# Fitting a helical minibinder around a tryptophan on a ferritin-like protein

A tryptophan sits on one helix of the target, a ferritin/DPS domain-containing protein from Actinomycetaceae, with a phenylalanine next to it and charged residues around the margins. A 94-residue minibinder was modelled against this patch. All the structures and outcomes described here were computed, and none was measured.

Target sequence: MAEKVVIDALQRTLTDLIDLSLQAKQYHWNIQGARFRALHLALDEVVSVTRTDLDEVAERIATIGGFPDGRAVTVAKESGLDDAGTGPFNVDDVYTVMAEKLYGASRRIQNDLSKVDEADPLSGDLLIGVARNLELQGWFMKASAVEN

Starting binder: SDDDKKKYFLEAFFDLFKFMKDRYGDDAYDEFKDFFKSRGVDLDDYDDFDDFVSRGDLRENLDIFFAYFKKMFKKYYGNRYDDKLDEFERLINS

Computed backbone of the complex, before any changes:
Amino acid sequence: MAEKVVIDALQRTLTDLIDLSLQAKQYHWNIQGARFRALHLALDEVVSVTRTDLDEVAERIATIGGFPDGRAVTVAKESGLDDAGTGPFNVDDVYTVMAEKLYGASRRIQNDLSKVDEADPLSGDLLIGVARNLELQGWFMKASAVEN
Amino acid sequence: SDDDKKKYFLEAFFDLFKFMKDRYGDDAYDEFKDFFKSRGVDLDDYDDFDDFVSRGDLRENLDIFFAYFKKMFKKYYGNRYDDKLDEFERLINS
Repeated sequence: MAEKVVIDALQRTLTDLIDLSLQAKQYHWNIQGARFRALHLALDEVVSVTRTDLDEVAERIATIGGFPDGRAVTVAKESGLDDAGTGPFNVDDVYTVMAEKLYGASRRIQNDLSKVDEADPLSGDLLIGVARNLELQGWFMKASAVEN
Repeated sequence: SDDDKKKYFLEAFFDLFKFMKDRYGDDAYDEFKDFFKSRGVDLDDYDDFDDFVSRGDLRENLDIFFAYFKKMFKKYYGNRYDDKLDEFERLINS
């Protein structure tokens, strides 16, 4: 049976990824301002990346004998992300906020990595890949947040 | 100002470089320095990034950074981010 530290880390990551995908869509539907189209597309890229990765994380939980929990009530209770709010949202603010949330989710994963790697190197490798994907998406948002 | 926008992009690219260096090994920095040097910019002439931004040619250095990151993205991601790179090219040149 997999160690609890591994299951808990994977589940925290799954929860954050589900919430990121939901918040990216919330911003996607409700942004206003200059450069609307570029951010609209970038947020859908975040959705695509996080949905691919959340499925891999959930499948890893199941593979090692856990039961992935993707329910909305769990995400609302346990997500490490601050609430997005309902909108409307200014484009420039969303670039900044989304970058912070993506980097923050990566930091939460990285806080778990030493213990996960020790207990289950394959789960550690998966989580490194997820953290890397989040940081790249965060960088895309940060680089696009040009002050004018 | 246009200079503030260029500085912002330079900072963002430097942050990406640090991200890539930490994940792809120590040889990444030598490769990065060689890329600049091949284009006439010796990074060893500068004390740090703030010195590089304040004394360097912002337009030239931004173009070299972007060329480097196009090469790096091709190497590590193939064509996956081509549309995003086209978007940044438009932003940098606007």

The tryptophan was target W139. Binder helix 1 surrounded it with A12, F13 and L16, and reached target V146, in a loop, with K5, Y8 and F9. Helices 4 and 5 covered target L136 and F140, while binder D15 formed a salt bridge with target K142. Each trial made replacements in the best design so far and was judged against it.

## Trial 1: A12M/L16W/Y77F

Binder A12 and L16 both rested on target W139, with A12 also hydrogen bonding to it through the backbone, and Y77 lay against target L136. Replacing all three was predicted to be severely damaging, and the binder could no longer be placed reliably. Two larger side chains may have crowded the tryptophan, but the combination did not isolate a cause.

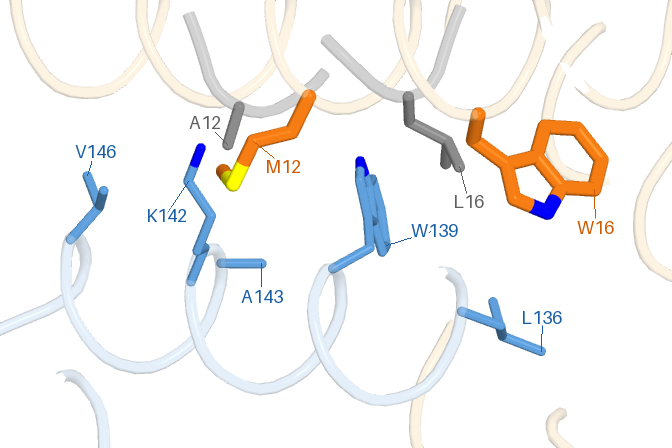
A12M and L16W near target W139, K142 and A143, with old side chains in gray, new ones in orange and target residues in blue. The close-ups each come from a single predicted structure, whose polar contacts are dashed; the text follows the consensus of the predictions, so the two can differ.

## Trial 2: Y77F

Here Y77, the helix 4 neighbour of target L136, was replaced alone. The modelled interface deteriorated, and the binder's position became uncertain. Phenylalanine keeps the ring and drops only the hydroxyl, yet that hydroxyl had shown no hydrogen bond to the target, so the contacts did not explain the loss.

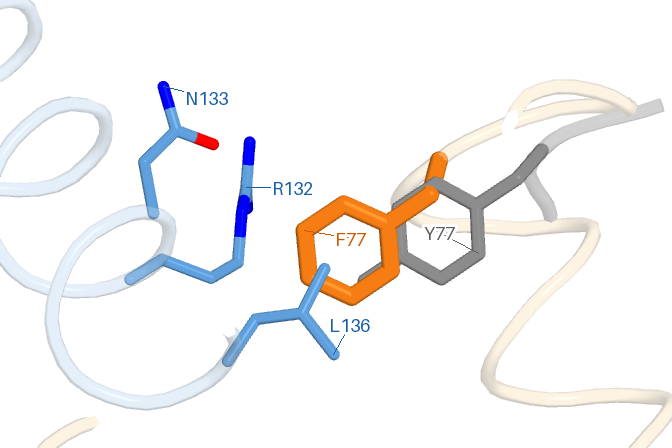
Y77F beside target R132, N133 and L136.

## Trial 3: D15Y/L16F/F88P

Binder D15 paired with target K142, L16 touched W139, and F88 in helix 5 spanned W139, F140 and A143. The prediction was heavily damaging, with no dependable arrangement of the complex. Any of the three could have contributed: tyrosine cannot form the salt bridge, phenylalanine adds bulk, and proline tends to break a helix.

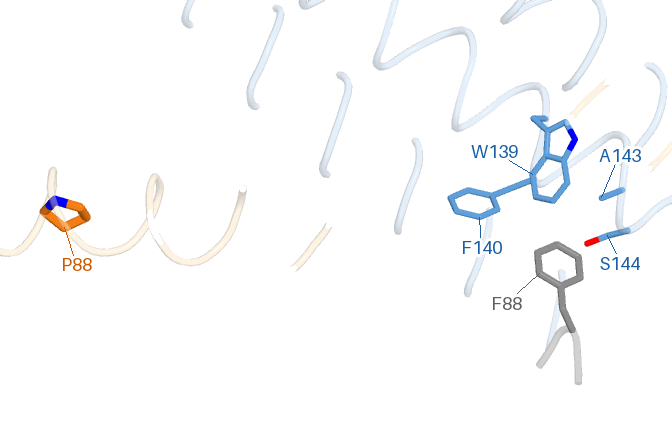
F88P, laid onto the earlier design's pose, with target W139, F140, A143 and S144.

## Trial 4: L16T

Binder L16 offered a purely hydrocarbon surface to target W139. With threonine there, the modelled interface deteriorated sharply and no convincing binding mode remained. Threonine is shorter, partly polar and less comfortable in a helix, so it probably could not cover the indole ring as leucine had.

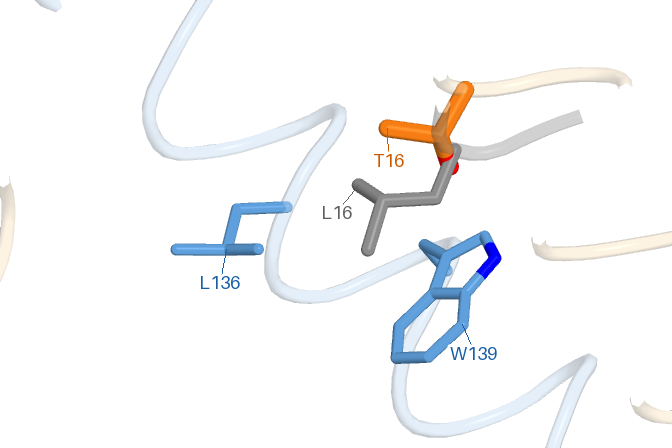
L16T, laid onto the earlier design's pose, near target L136 and W139.

## Trial 5: F19D

Further along helix 1, F19 leaned against target R132 and E135. Aspartate was predicted to be damaging and left the docking uncertain. An acid might seem a natural partner for R132, but it would also approach E135, and it probably sacrificed useful contact between the ring and the hydrocarbon stems of both residues.

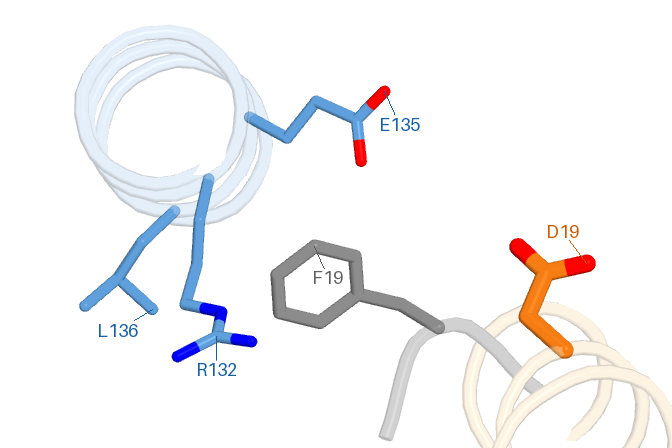
F19D, laid onto the earlier design's pose, with target R132, E135 and L136.

## Trial 6: R80E

Binder R80, in helix 5, only grazed target E45 and V49. Reversing its charge made the modelled interface deteriorate, and the complex lost its well-defined geometry. Even with little direct contact, the arginine may have been attracted to E45, an attraction glutamate could not supply.

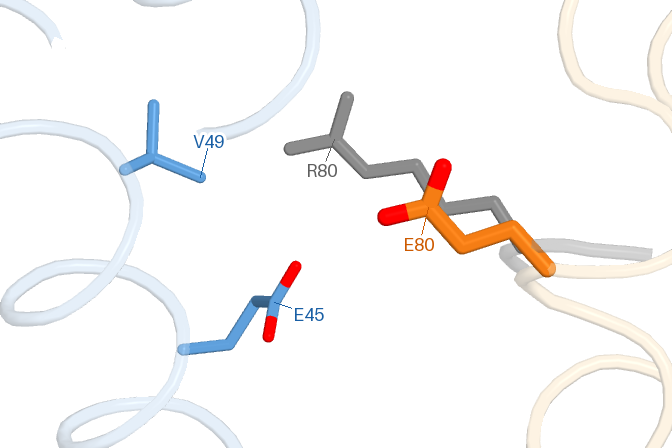
R80E, laid onto the earlier design's pose, facing target E45 and V49.

## Trial 7: K84V

The long side chain of binder K84 lay across target F140. Valine was predicted to be highly damaging, and the binder found no reliable position. Although hydrophobic, valine is short and branches next to the backbone, so it may have lacked the reach to cover F140 while also weakening helix 5.

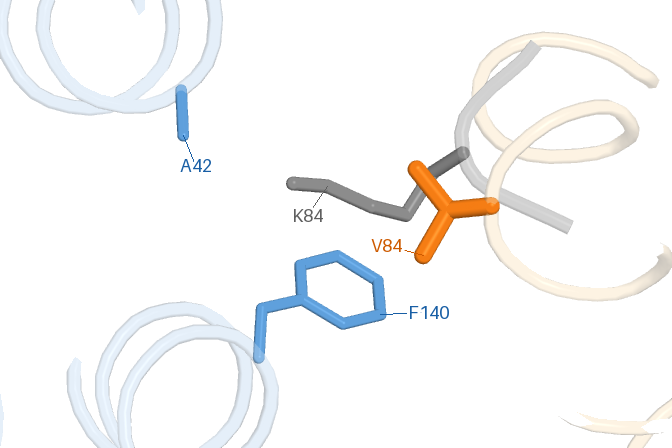
K84V near target A42 and F140.

## Trial 8: L16E

This trial returned to binder L16 and its contact with target W139. Glutamate proved severely damaging in the prediction, again without a trustworthy pose. Burying a charge against an aromatic ring is costly, and together with L16T the result suggested that this position needed a nonpolar side chain.

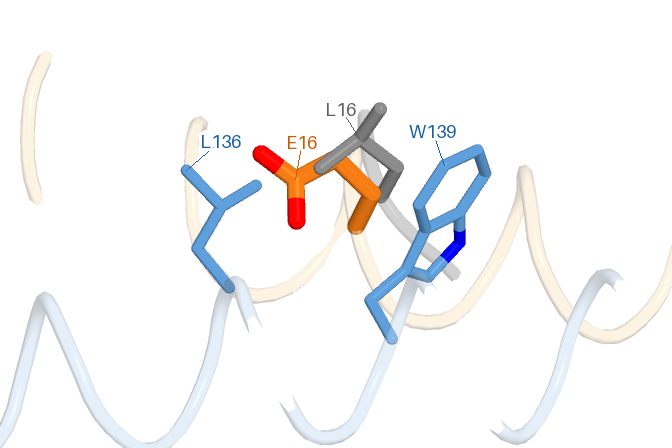
L16E, laid onto the earlier design's pose, beside target L136 and W139.

## Trial 9: R80N

Binder R80, at the fringe of target E45 and V49, was now given a neutral amide. The modelled interface deteriorated greatly, and the binder's placement was unresolved. Because asparagine fared even worse than glutamate, repulsion from E45 could not be the whole story. Both removed the positive charge, and asparagine is also shorter and a poorer helix former.

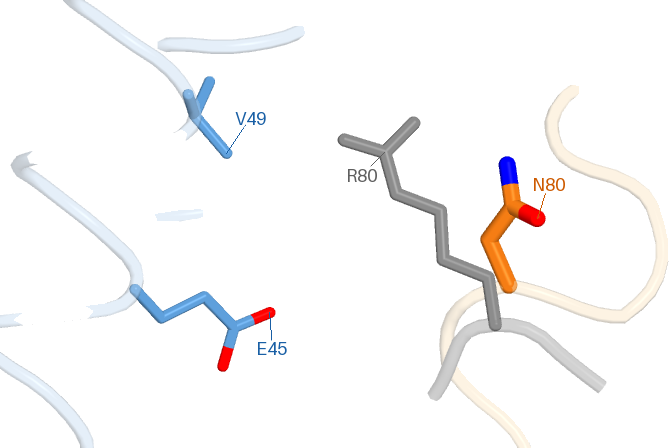
R80N with target E45 and V49.

## Trial 10: L85F

Binder L85, in helix 5, made no consistent contact with the target. Phenylalanine was predicted to be strongly advantageous, and this became the best design so far. F85 had no lasting target contact either, but binder Y81 now lay against target E45 and hydrogen bonded to Q137. The effect was probably indirect, with the larger ring adjusting how helix 5 sat within the binder.

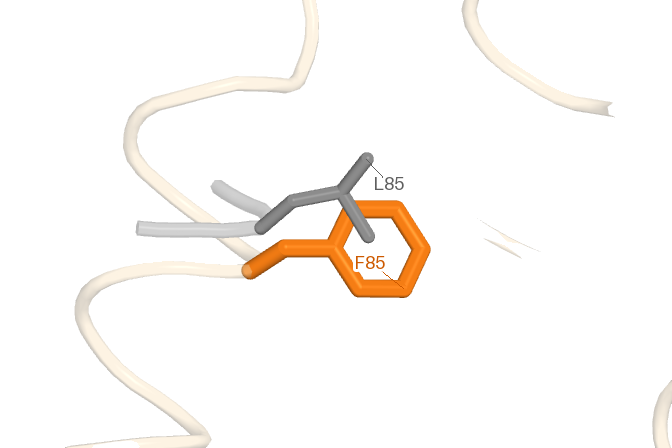
L85F, with no target residue close enough to be drawn.

## Trial 11: Y8E

In the design carrying L85F, binder Y8 hydrogen bonded to the backbone of target K142 and covered A143, A145 and V146. Glutamate was predicted to be very damaging, and the complex could not be modelled with confidence. A carboxylate is a poor substitute for a ring on such small nonpolar residues, which likely outweighed any attraction to K142.

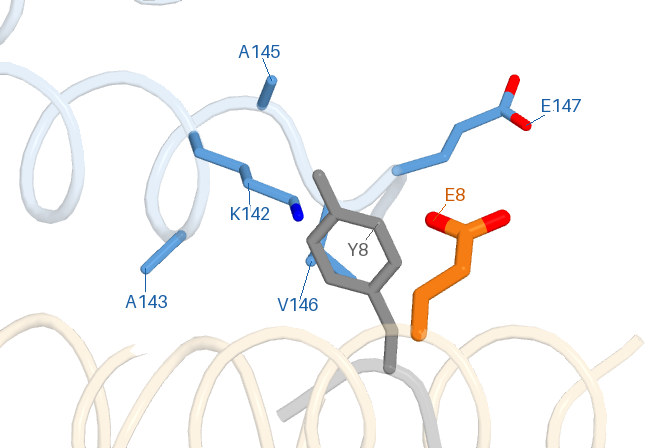
Y8E among target K142, A143, A145, V146 and E147.

## Trial 12: Y8F

Binder Y8, with its hydrogen bond to the target K142 backbone and its contacts from A143 to V146, next lost only its hydroxyl. The modelled interface deteriorated, though less than with glutamate. F8 still touched A143 and V146, and binder F19 gained target L136, but the hydrogen bond and the A145 contact disappeared. Ring and hydroxyl both appeared to contribute.

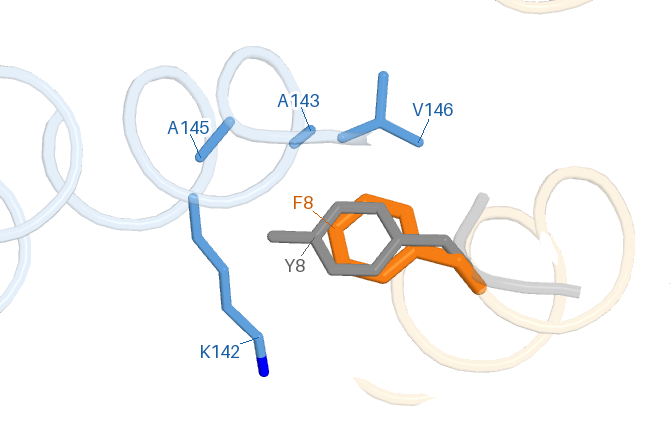
Y8F against target K142, A143, A145 and V146.

## Trial 13: E87W

Binder E87 lightly brushed target A38, Y95 and S144. Tryptophan at this helix 5 position was predicted to be damaging. It did settle against A38 and S144, but binder F73 lost target F140 and binder Y81 lost a hydrogen bond to E45. Binder R23 also moved away from the like charge of target R132. The bulky ring seemed to buy local contact by shifting the rest of the interface.

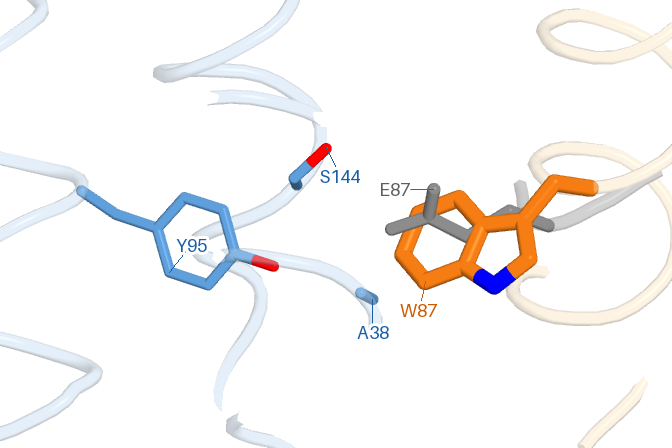
E87W near target A38, Y95 and S144.

## Trial 14: F13W

Binder F13 was another of the residues enclosing target W139. Enlarging it made the modelled interface deteriorate markedly. W13 still touched W139, and the only contact lost was between binder F88 and target S144. That hardly accounted for so large an effect, although the bigger ring may have strained the surrounding packing.

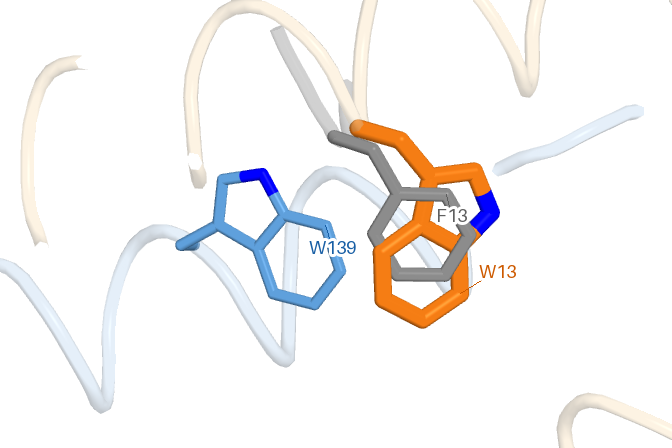
F13W next to target W139.

## Trial 15: K84Q

Binder K84, lying over target F140, was this time exchanged for glutamine. The replacement was predicted to be advantageous and was carried forward with L85F. Q84 kept the F140 contact. Elsewhere, binder D22 formed a salt bridge with target R132, F19 reached L136 and R80 met E45, while Y81 let go of L136. Unlike valine, glutamine retains a long, helix-friendly stem, and it may have suited the aromatic surface by doing so without lysine's charge.

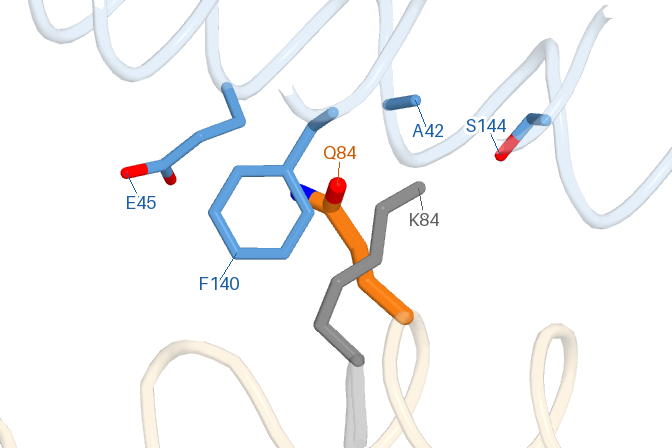
K84Q with target A42, E45, F140 and S144.

## Trial 16: A12N

In the design carrying K84Q/L85F, binder A12 nestled against target W139 and A143, its backbone hydrogen bonded to W139. Asparagine was predicted to be severely damaging, and no credible pose emerged. So close an approach probably left little room beyond a methyl group, a reading consistent with the earlier combination containing A12M.

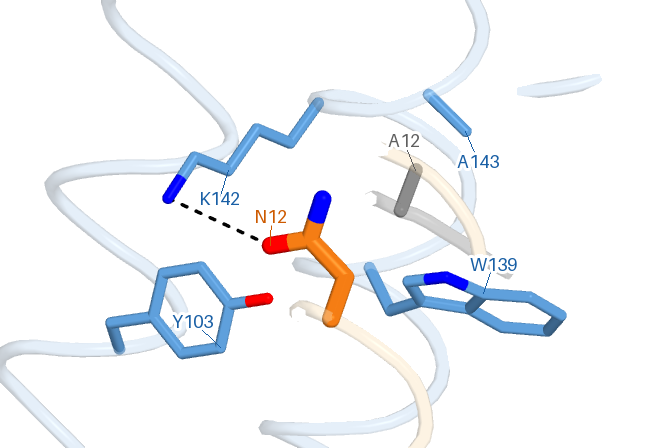
A12N surrounded by target Y103, W139, K142 and A143.

## Trial 17: L91N

Near the end of helix 5, binder L91 touched target R35 and V146, both in loops. The modelled interface deteriorated steeply with asparagine. N91 held no persistent contact, and binder F88 lost target F140 and S144. Binder Y81 regained L136 and R90 drew away from the like-charged R35, without making up the difference. Leucine had probably secured this end of the helix through nonpolar contact.

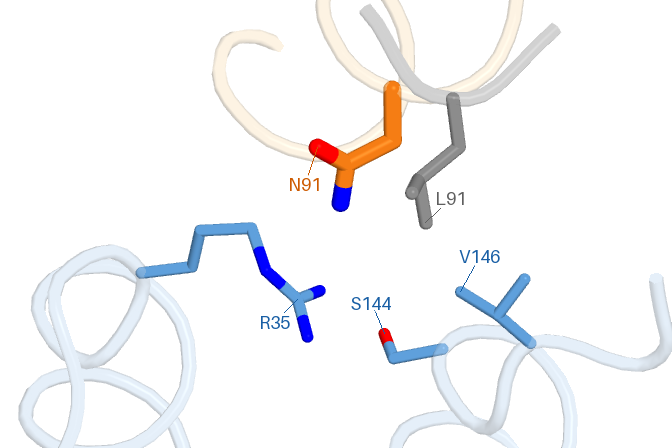
L91N near target R35, S144 and V146.

## Trial 18: D15E/D83N/F88L

By this stage binder D15 only skimmed target W139 and K142, D83 rested on L41, and F88 covered W139, F140, A143 and S144. Together the replacements were predicted to be advantageous, and all were kept. E15 formed a salt bridge with K142, plausibly through its longer reach. N83 retained L41 and added a hydrogen bond to the A38 backbone, which an amide can donate. L88 held W139, F140 and A143, while binder L91 picked up S144. No single replacement could be given the credit.

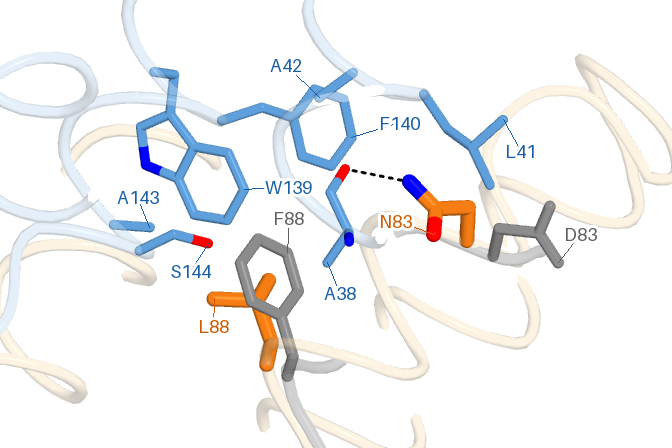
F88L and D83N with target A38, L41, A42, W139, F140, A143 and S144.

## The resulting design

The best design overall carried D15E/D83N/K84Q/L85F/F88L. It was predicted to be far better than the start, with a confidently modelled interface. In this model F85 touched target F140, and binder R80 and E87 formed salt bridges with target E45 and R35, respectively.

Final binder: SDDDKKKYFLEAFFELFKFMKDRYGDDAYDEFKDFFKSRGVDLDDYDDFDDFVSRGDLRENLDIFFAYFKKMFKKYYGNRYDNQFDELERLINS

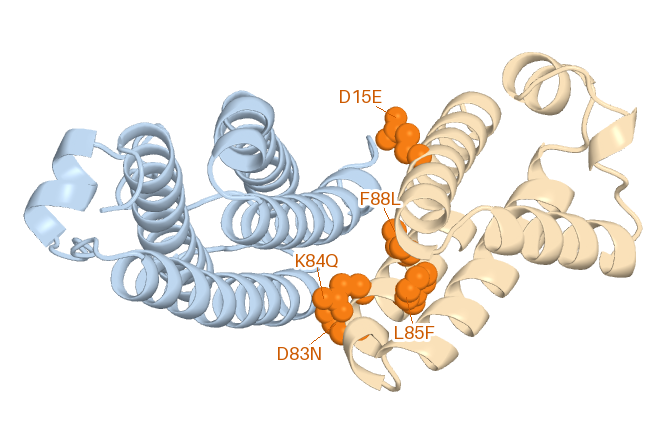
The whole final complex, with the target in pale blue, the binder in pale orange and side chains that differ from the start as orange spheres.

## What this target wants from a binder

The predictions favored a close, nonpolar fit around target W139, with alanine at binder position 12, phenylalanine at 13 and leucine at 16. Leucine also served at 88, though it was tested only in combination. Toward target V146, they favored tyrosine at 8, for both ring and hydroxyl, and leucine at 91. Around target F140, they preferred glutamine at 84 and phenylalanine at 85, whose benefit first appeared without direct contact. Near target L136, F19 and Y77 were best left alone.

At the margins, the favored model matched charges, placing binder E15 by target K142, D22 by R132, R80 by E45 and E87 by R35. It also used hydrogen bonds from binder Y81 to E45 and Q137, and from N83 to the A38 backbone. The predictions argued against extra bulk at 12, 13 or 87, polar or charged substitutes at 8, 16, 19 or 91, a short branched residue at 84, and giving up the arginine at 80, however slight its contact first appeared.